A tyrosine, offering both an aromatic face and a hydroxyl, marked the binding site on the target, a competence protein from Kurthia. The binder was a three-helix miniprotein of 63 residues. All structures and effects were computed, with none measured by experiment.

Target sequence: MNLKIMELQHYTVSKDLMLLEPRLWKGQRCTVVHERHRKYVVHASVKRVVSRACALYGTSIQSSTLLSKEITKGTKKLPIGLGAVQPMILIPTASPSNSHTQWVVFDAIQNYTPAIFNECDIQLSNGETHTLNLSYHSLRTQISHAHAIDKYFRTLNFEQLNSMYSPLFYGEVALHMLLPVDQ

Starting binder: SKETKRRVTIYALTLVFVTGSFQMTIEILQFLADRTGDKDLKSALENAIKMIKKLKKQAEADQ

Co-folded model of the target and the binder:
């Protein structure tokens, strides 16, 4: 299969996303976007691409990371969800602020094996192989966290959310005020 | 209590995902804080409001 490479100023996350990698492209920090059948070079940093993806869903890297922290009780390099309904879970290889950080989609990882030093080889859902800038042990931990986050969102519903705070007597009233249930 | 704070924190952060809006989340939390008679819950809600406002400001700065 021949992969097409396109240059974009703006990238909108799709279901086909597998991996985001930083790249210096013509002297500028860009992002290589690996989709199942396509590859893009985006004229924005990886952090900006992920931040804009979060903003599309009304969140941020910071708010999503804090929720992931509460769910997993982890501390660093936490995966984040995009969207509340069947979210795409993104796993960072390092701090989001690090210019070398890669982000891989949890569901796109078919296999992972140790590589030399602090690297890990992965096989993606389209059969491609890539090297991530984190150890096998670290990736295994992040995959465990991604599983927990995935489970949290898959079991989430409004009634469950209300029951977590049953002393909040007006949960249903708050729902009517919050959600624009414009008929 | 610590458990109340944790539960309210998770609730607030989840609301951001569900509503897709920092501002709408703040308004819900404020509404609940204004209506509860439980001082521990009210304090936890007020702390969560401060957290969400900080997150909103950070998100705006990143754009």

The binder's first helix lay across the site, with its Thr14 hydrogen-bonded to that tyrosine, target Tyr152. Each round made substitutions in the template, the best binder so far, and was judged against it.

## Round 1: Leu32 and Arg35

Leucine 32 to aspartate with arginine 35 to asparagine had a positive predicted effect and gave a new template. In helix 2, Arg35 had rested against target Tyr170, whereas neither new residue made a lasting contact. Elsewhere, binder Thr14 gained packing against target Tyr152 and binder Tyr11 left target Leu161, so the benefit may have been indirect.

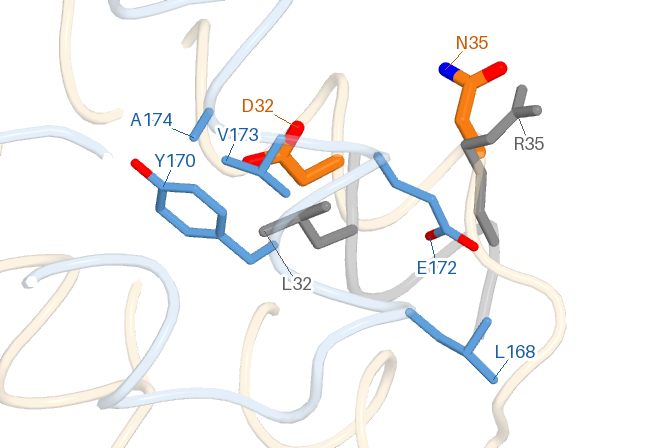
Leucine 32 to aspartate and arginine 35 to asparagine, with old side chains in gray, new ones in orange, and target residues including Tyr170 and Glu172 in blue. In every panel, a dashed line is a polar contact in that particular model; a bond that most other predictions lack is treated as absent in the text.

## Round 2: Thr14 and Leu41

For threonine 14 to isoleucine with leucine 41 to tyrosine, the predicted effect was strongly negative. No reliable binding pose emerged. Isoleucine lacks the hydroxyl that bonded to target Tyr152, a plausible cause, although enlarging Leu41 against target Phe169 could also have contributed.

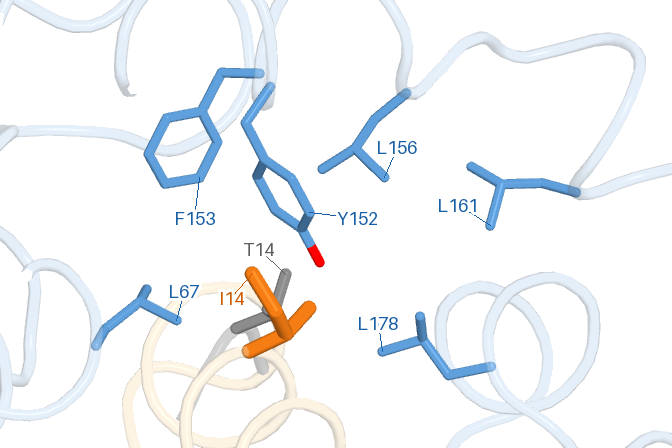
Threonine 14 to isoleucine, near target Tyr152, Leu156 and Leu161.

## Round 3: Arg7

Arginine 7 to lysine was predicted to be neutral. Arg7 had bonded to the backbone of target Met164 and lain against Met164 and Tyr165. Lysine kept none of this, and the binder shifted, losing the hydrogen bond from its Asp62 to target Gln62. These contacts appeared dispensable.

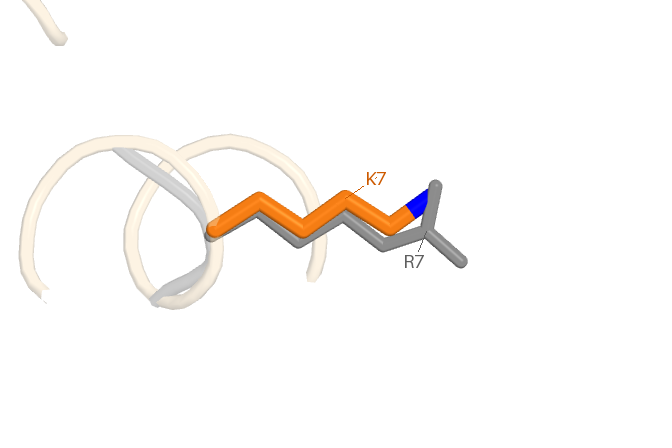
Arginine 7 to lysine, with the old binder overlaid on the new pose.

## Round 4: Ile10 and Leu45

Isoleucine 10 to valine with leucine 45 to glutamine left the prediction about the same. Valine stayed against target Glu70 and met Tyr152 in place of Met164, suggesting that a smaller branched hydrophobe could serve. In helix 3, Gln45 gave up the contact with target Phe169.

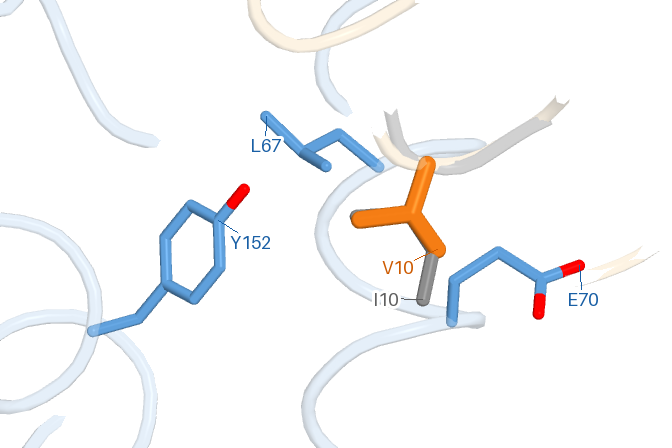
Isoleucine 10 to valine, near target Leu67, Glu70 and Tyr152.

## Round 5: Arg6 and Val8

A negative predicted effect followed arginine 6 to glutamine with valine 8 to isoleucine. Glutamine lost the salt bridge and backbone hydrogen bond to target Glu70, while position 8 stayed clear of the target. Binder Thr14 also stopped packing against target Tyr152, and either loss could have mattered.

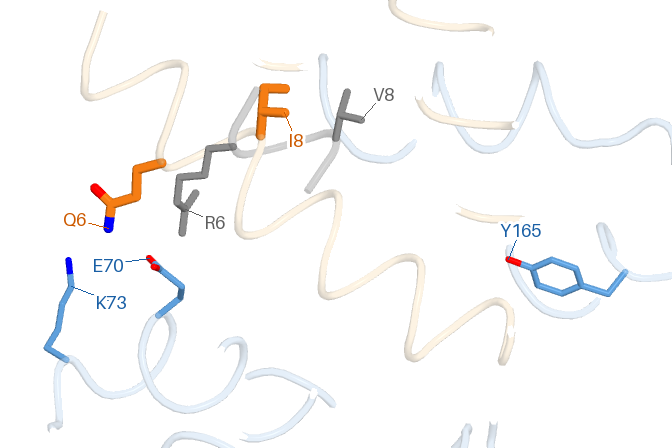
Arginine 6 to glutamine and valine 8 to isoleucine, with target Glu70, Lys73 and Tyr165.

## Round 6: Gly20 and Phe31

Glycine 20 to histidine with phenylalanine 31 to serine had a negative predicted effect. His20 reached target Tyr57 and the pose moved, while neither residue at 31 held a contact. The added packing did not explain the decline, though the loop may have needed glycine's flexibility.

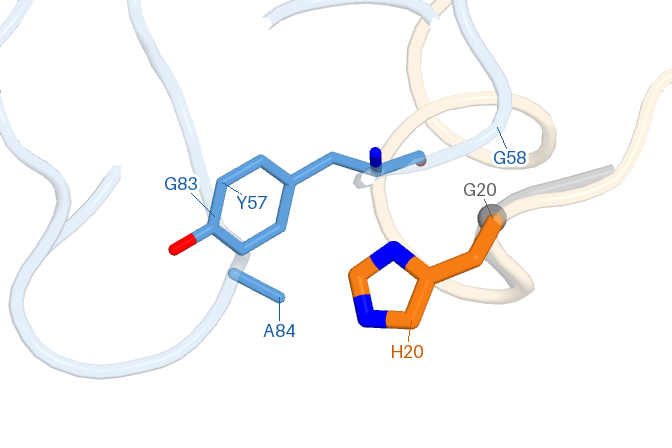
Glycine 20 to histidine, near target Tyr57 and Gly58.

## Round 7: Ile10

The predicted effect of isoleucine 10 to asparagine was strongly negative. Ile10 had nestled against target Glu70 and Met164, and the variant could not be placed reliably. Given the tolerance of valine, this position seemed to need a nonpolar side chain, since an amide is costly to bury without partners.

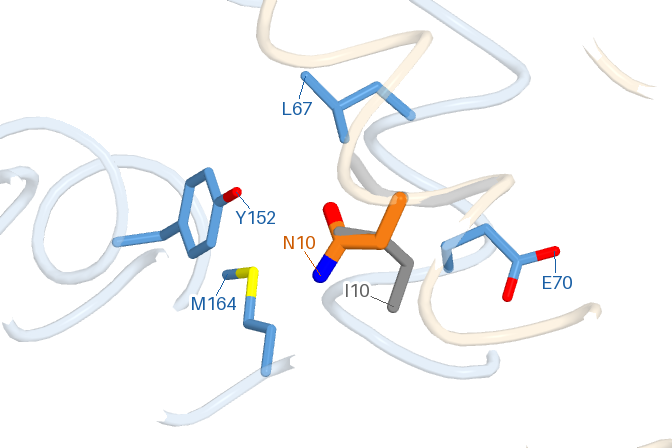
Isoleucine 10 to asparagine, near target Glu70, Tyr152 and Met164.

## Round 8: Ser21 and Gln63

Serine 21 to histidine with glutamine 63 to valine made no appreciable predicted difference. Both sites were peripheral: position 21 only grazed target Gly58 before and after, and the binder's last residue lost a marginal contact with target Ala55.

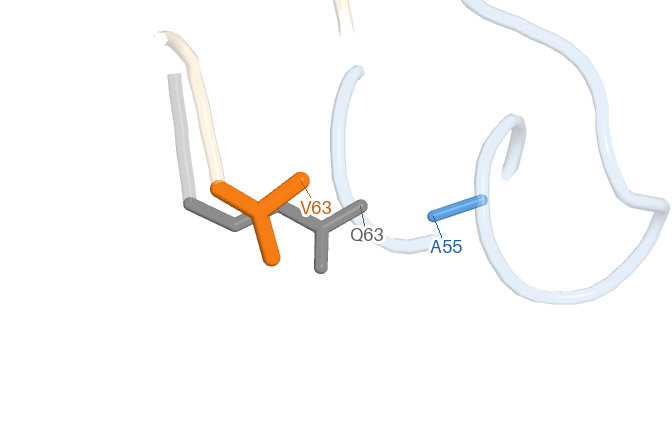
Glutamine 63 to valine, near target Ala55.

## Round 9: Leu13

Leucine 13 to lysine produced a large negative predicted effect. Leu13 had covered target Leu66 and Leu67, and no dependable pose remained. A charge was probably ill suited to this hydrophobic patch.

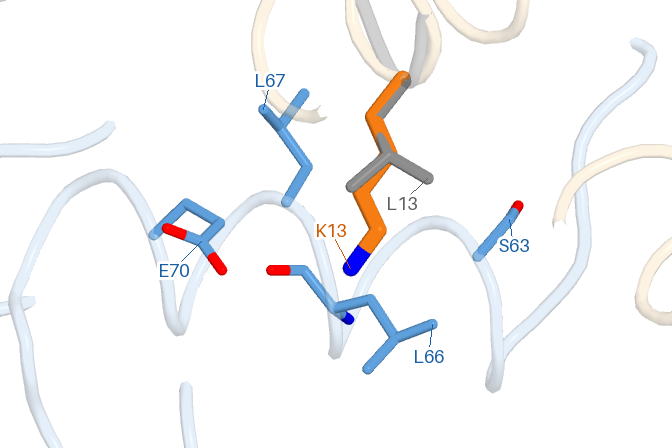
Leucine 13 to lysine, near target Leu66 and Leu67.

## Round 10: Arg7 and Gln58

With arginine 7 to tyrosine and glutamine 58 to phenylalanine, the predicted effect was sharply negative. The binder's placement became uncertain. Since Arg7's contacts had seemed expendable and Gln58 only brushed target Gln62, aromatic bulk at either site was a likelier cause than lost interactions.

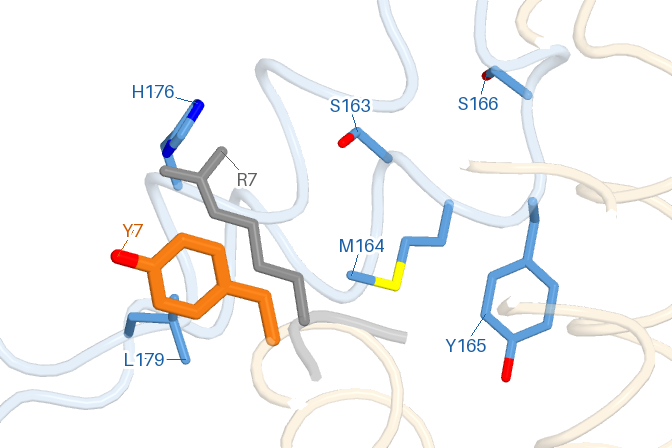
Arginine 7 to tyrosine, near target Met164 and Tyr165.

## Round 11: Leu13 and Val18

Leucine 13 to valine with valine 18 to leucine had a strongly negative predicted effect. No convincing complex formed. Valine may have been too short to reach target Leu66 and Leu67, or leucine too large at position 18, which had skimmed target Leu178.

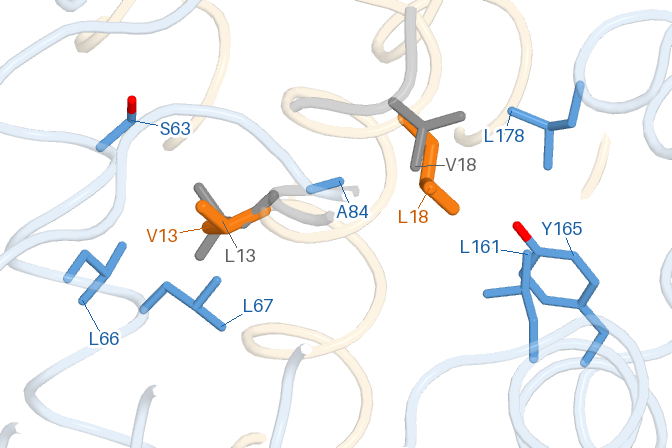
Leucine 13 to valine and valine 18 to leucine, with target Leu66, Leu67 and Leu178.

## Round 12: Ser21 and Leu45

A large negative effect was predicted for serine 21 to alanine with leucine 45 to isoleucine. Ala21 remained marginal, and Ile45 left target Phe169 and merely grazed Tyr165. Gln45 had lost the same packing without evident cost, so local contacts explained little, although binder Thr14 also ceased packing against target Tyr152.

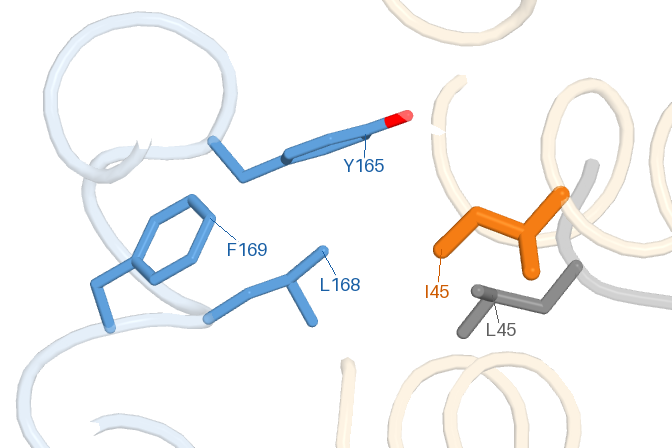
Leucine 45 to isoleucine, near target Tyr165, Leu168 and Phe169.

## Round 13: Ala12 and Ser21

Alanine 12 to leucine with serine 21 to aspartate was strongly negative in the prediction. No pose could be trusted. Ala12 had made no lasting contact and Ser21 had scarcely reached target Gly58, so the contacts offered no explanation.

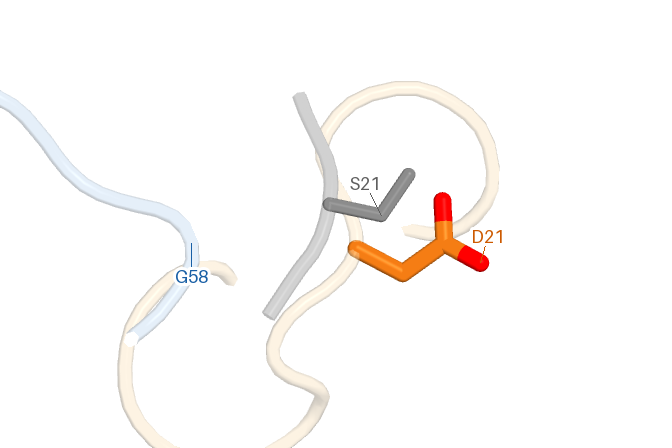
Serine 21 to aspartate, near target Gly58.

## Round 14: Ala59 and Asp62

The predicted effect of alanine 59 to glutamate with aspartate 62 to alanine was large and negative. Glu59 only skirted target Ala55, Thr59 and Ser60. Ala62 could not bond to target Gln62, but that bond had also vanished in neutral rounds. Distant losses may have mattered more: binder Arg6's salt bridge to target Glu70, and binder Thr14's packing against target Tyr152.

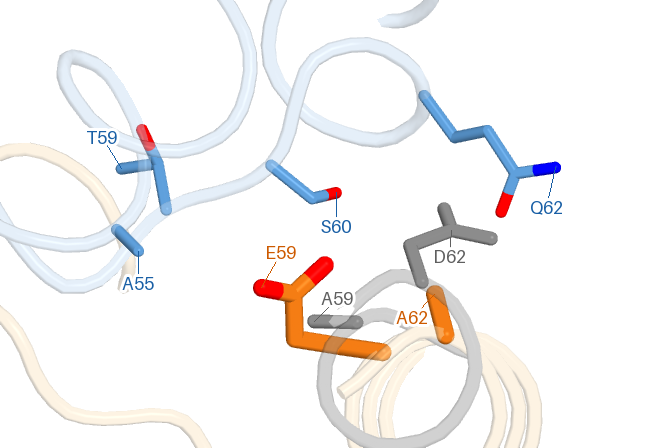
Alanine 59 to glutamate and aspartate 62 to alanine, with target Ala55, Thr59, Ser60 and Gln62.

## Round 15: Phe22 and Asp32

Phenylalanine 22 to threonine with aspartate 32 to glutamate gave a strongly negative predicted effect. The variant had no credible pose. Phe22 had covered target Thr59 and Ser63 while Asp32 lacked a stable partner, making loss of the ring the likelier, though unisolated, cause.

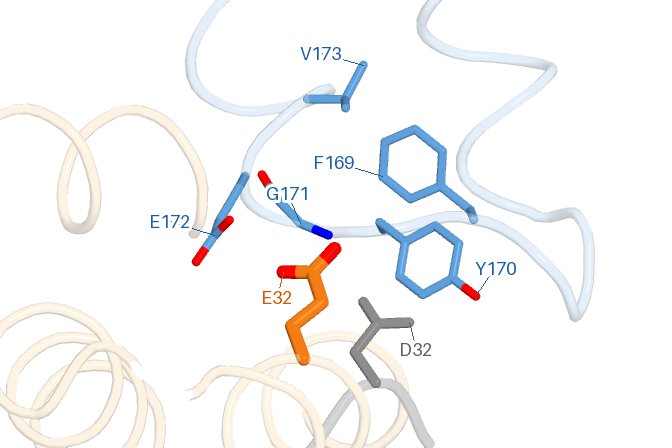
Aspartate 32 to glutamate, near target Phe169, Tyr170 and Glu172.

## Round 16: Arg6 and Leu41

For arginine 6 to glutamate with leucine 41 to glutamate, the predicted effect was positive, and this variant replaced the round 1 template. Glu6 gave up the salt bridge to target Glu70 but reversed the charge near target Lys73, which may have helped in a way glutamine could not. Glu41 left target Phe169, and both glutamates touched the target only lightly. The binder also shifted, its Phe17 moving from target Thr59, Ser64 and Leu67 to Gly83, Ala84 and Pro87. Neither substitution could be credited alone.

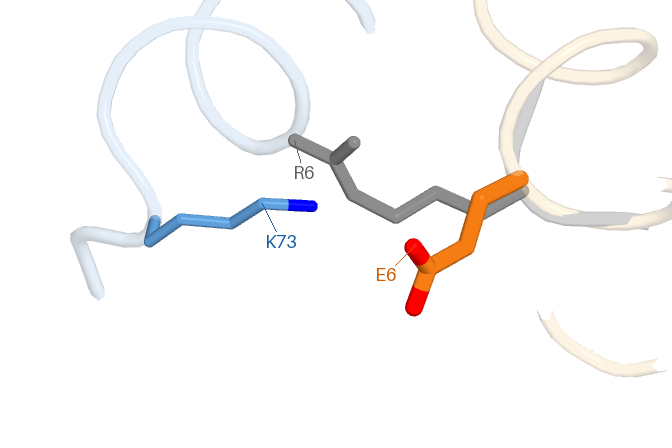
Arginine 6 to glutamate, near target Lys73.

## Round 17: Phe17

Phenylalanine 17 to histidine had a positive predicted effect and was carried forward. His17 kept the contact with target Phe153, returned to Thr59, Ser64 and Leu67, and hydrogen-bonded to Ser64 and the Gly83 backbone. This partly polar pocket apparently suited a ring able both to pack and to bond.

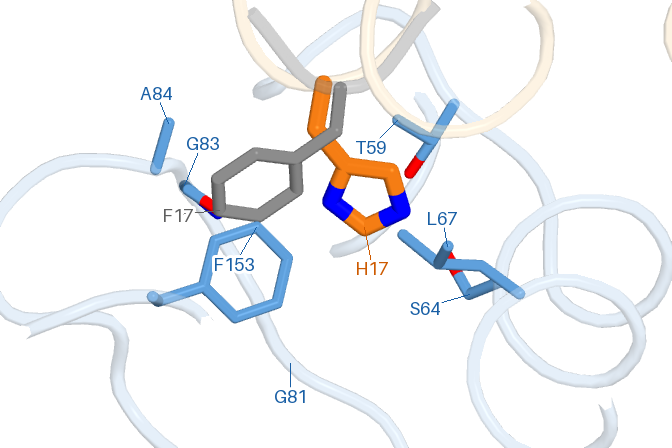
Phenylalanine 17 to histidine, among target Thr59, Ser64, Leu67, Gly83 and Phe153.

## What the predictions favored

The best design combined the substitutions of rounds 1, 16 and 17. It was predicted to be far better than the start, with a confidently modelled interface.

Final binder: SKETKERVTIYALTLVHVTGSFQMTIEILQFDADNTGDKDEKSALENAIKMIKKLKKQAEADQ

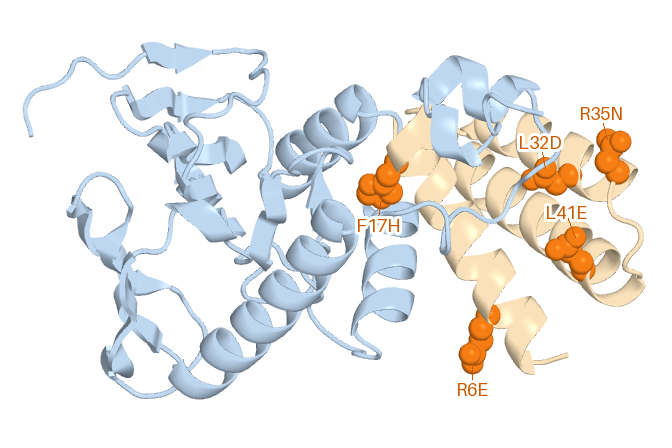
The final complex, with the target in pale blue, the binder in pale orange and the substituted side chains as orange spheres.

The predictions favored an interface carried by helix 1: isoleucine or valine at 10 against target Glu70 and Tyr152, leucine at 13 over target Leu66 and Leu67, threonine at 14 both bonding to and packing against target Tyr152, and histidine at 17 beside target Ser64. Single substitutions supported the importance of positions 10, 13 and 17, while the case for 14 was indirect.

Around this core, binder Phe22 and Leu55 covered the surface near target Ser63. In the final model, binder Met24, Ile28, Phe31 and Asn35 lay along target Tyr165 to Glu172, and binder Asp32 bonded to target Ser163. Glutamates at binder positions 6 and 41 were favored as a pair.

The clearest things to avoid were a polar side chain at binder position 10 and a charge at 13. Paired substitutions also argued, less firmly, against shortening Leu13, replacing Gly20, or removing the Thr14 hydroxyl or the Phe22 ring.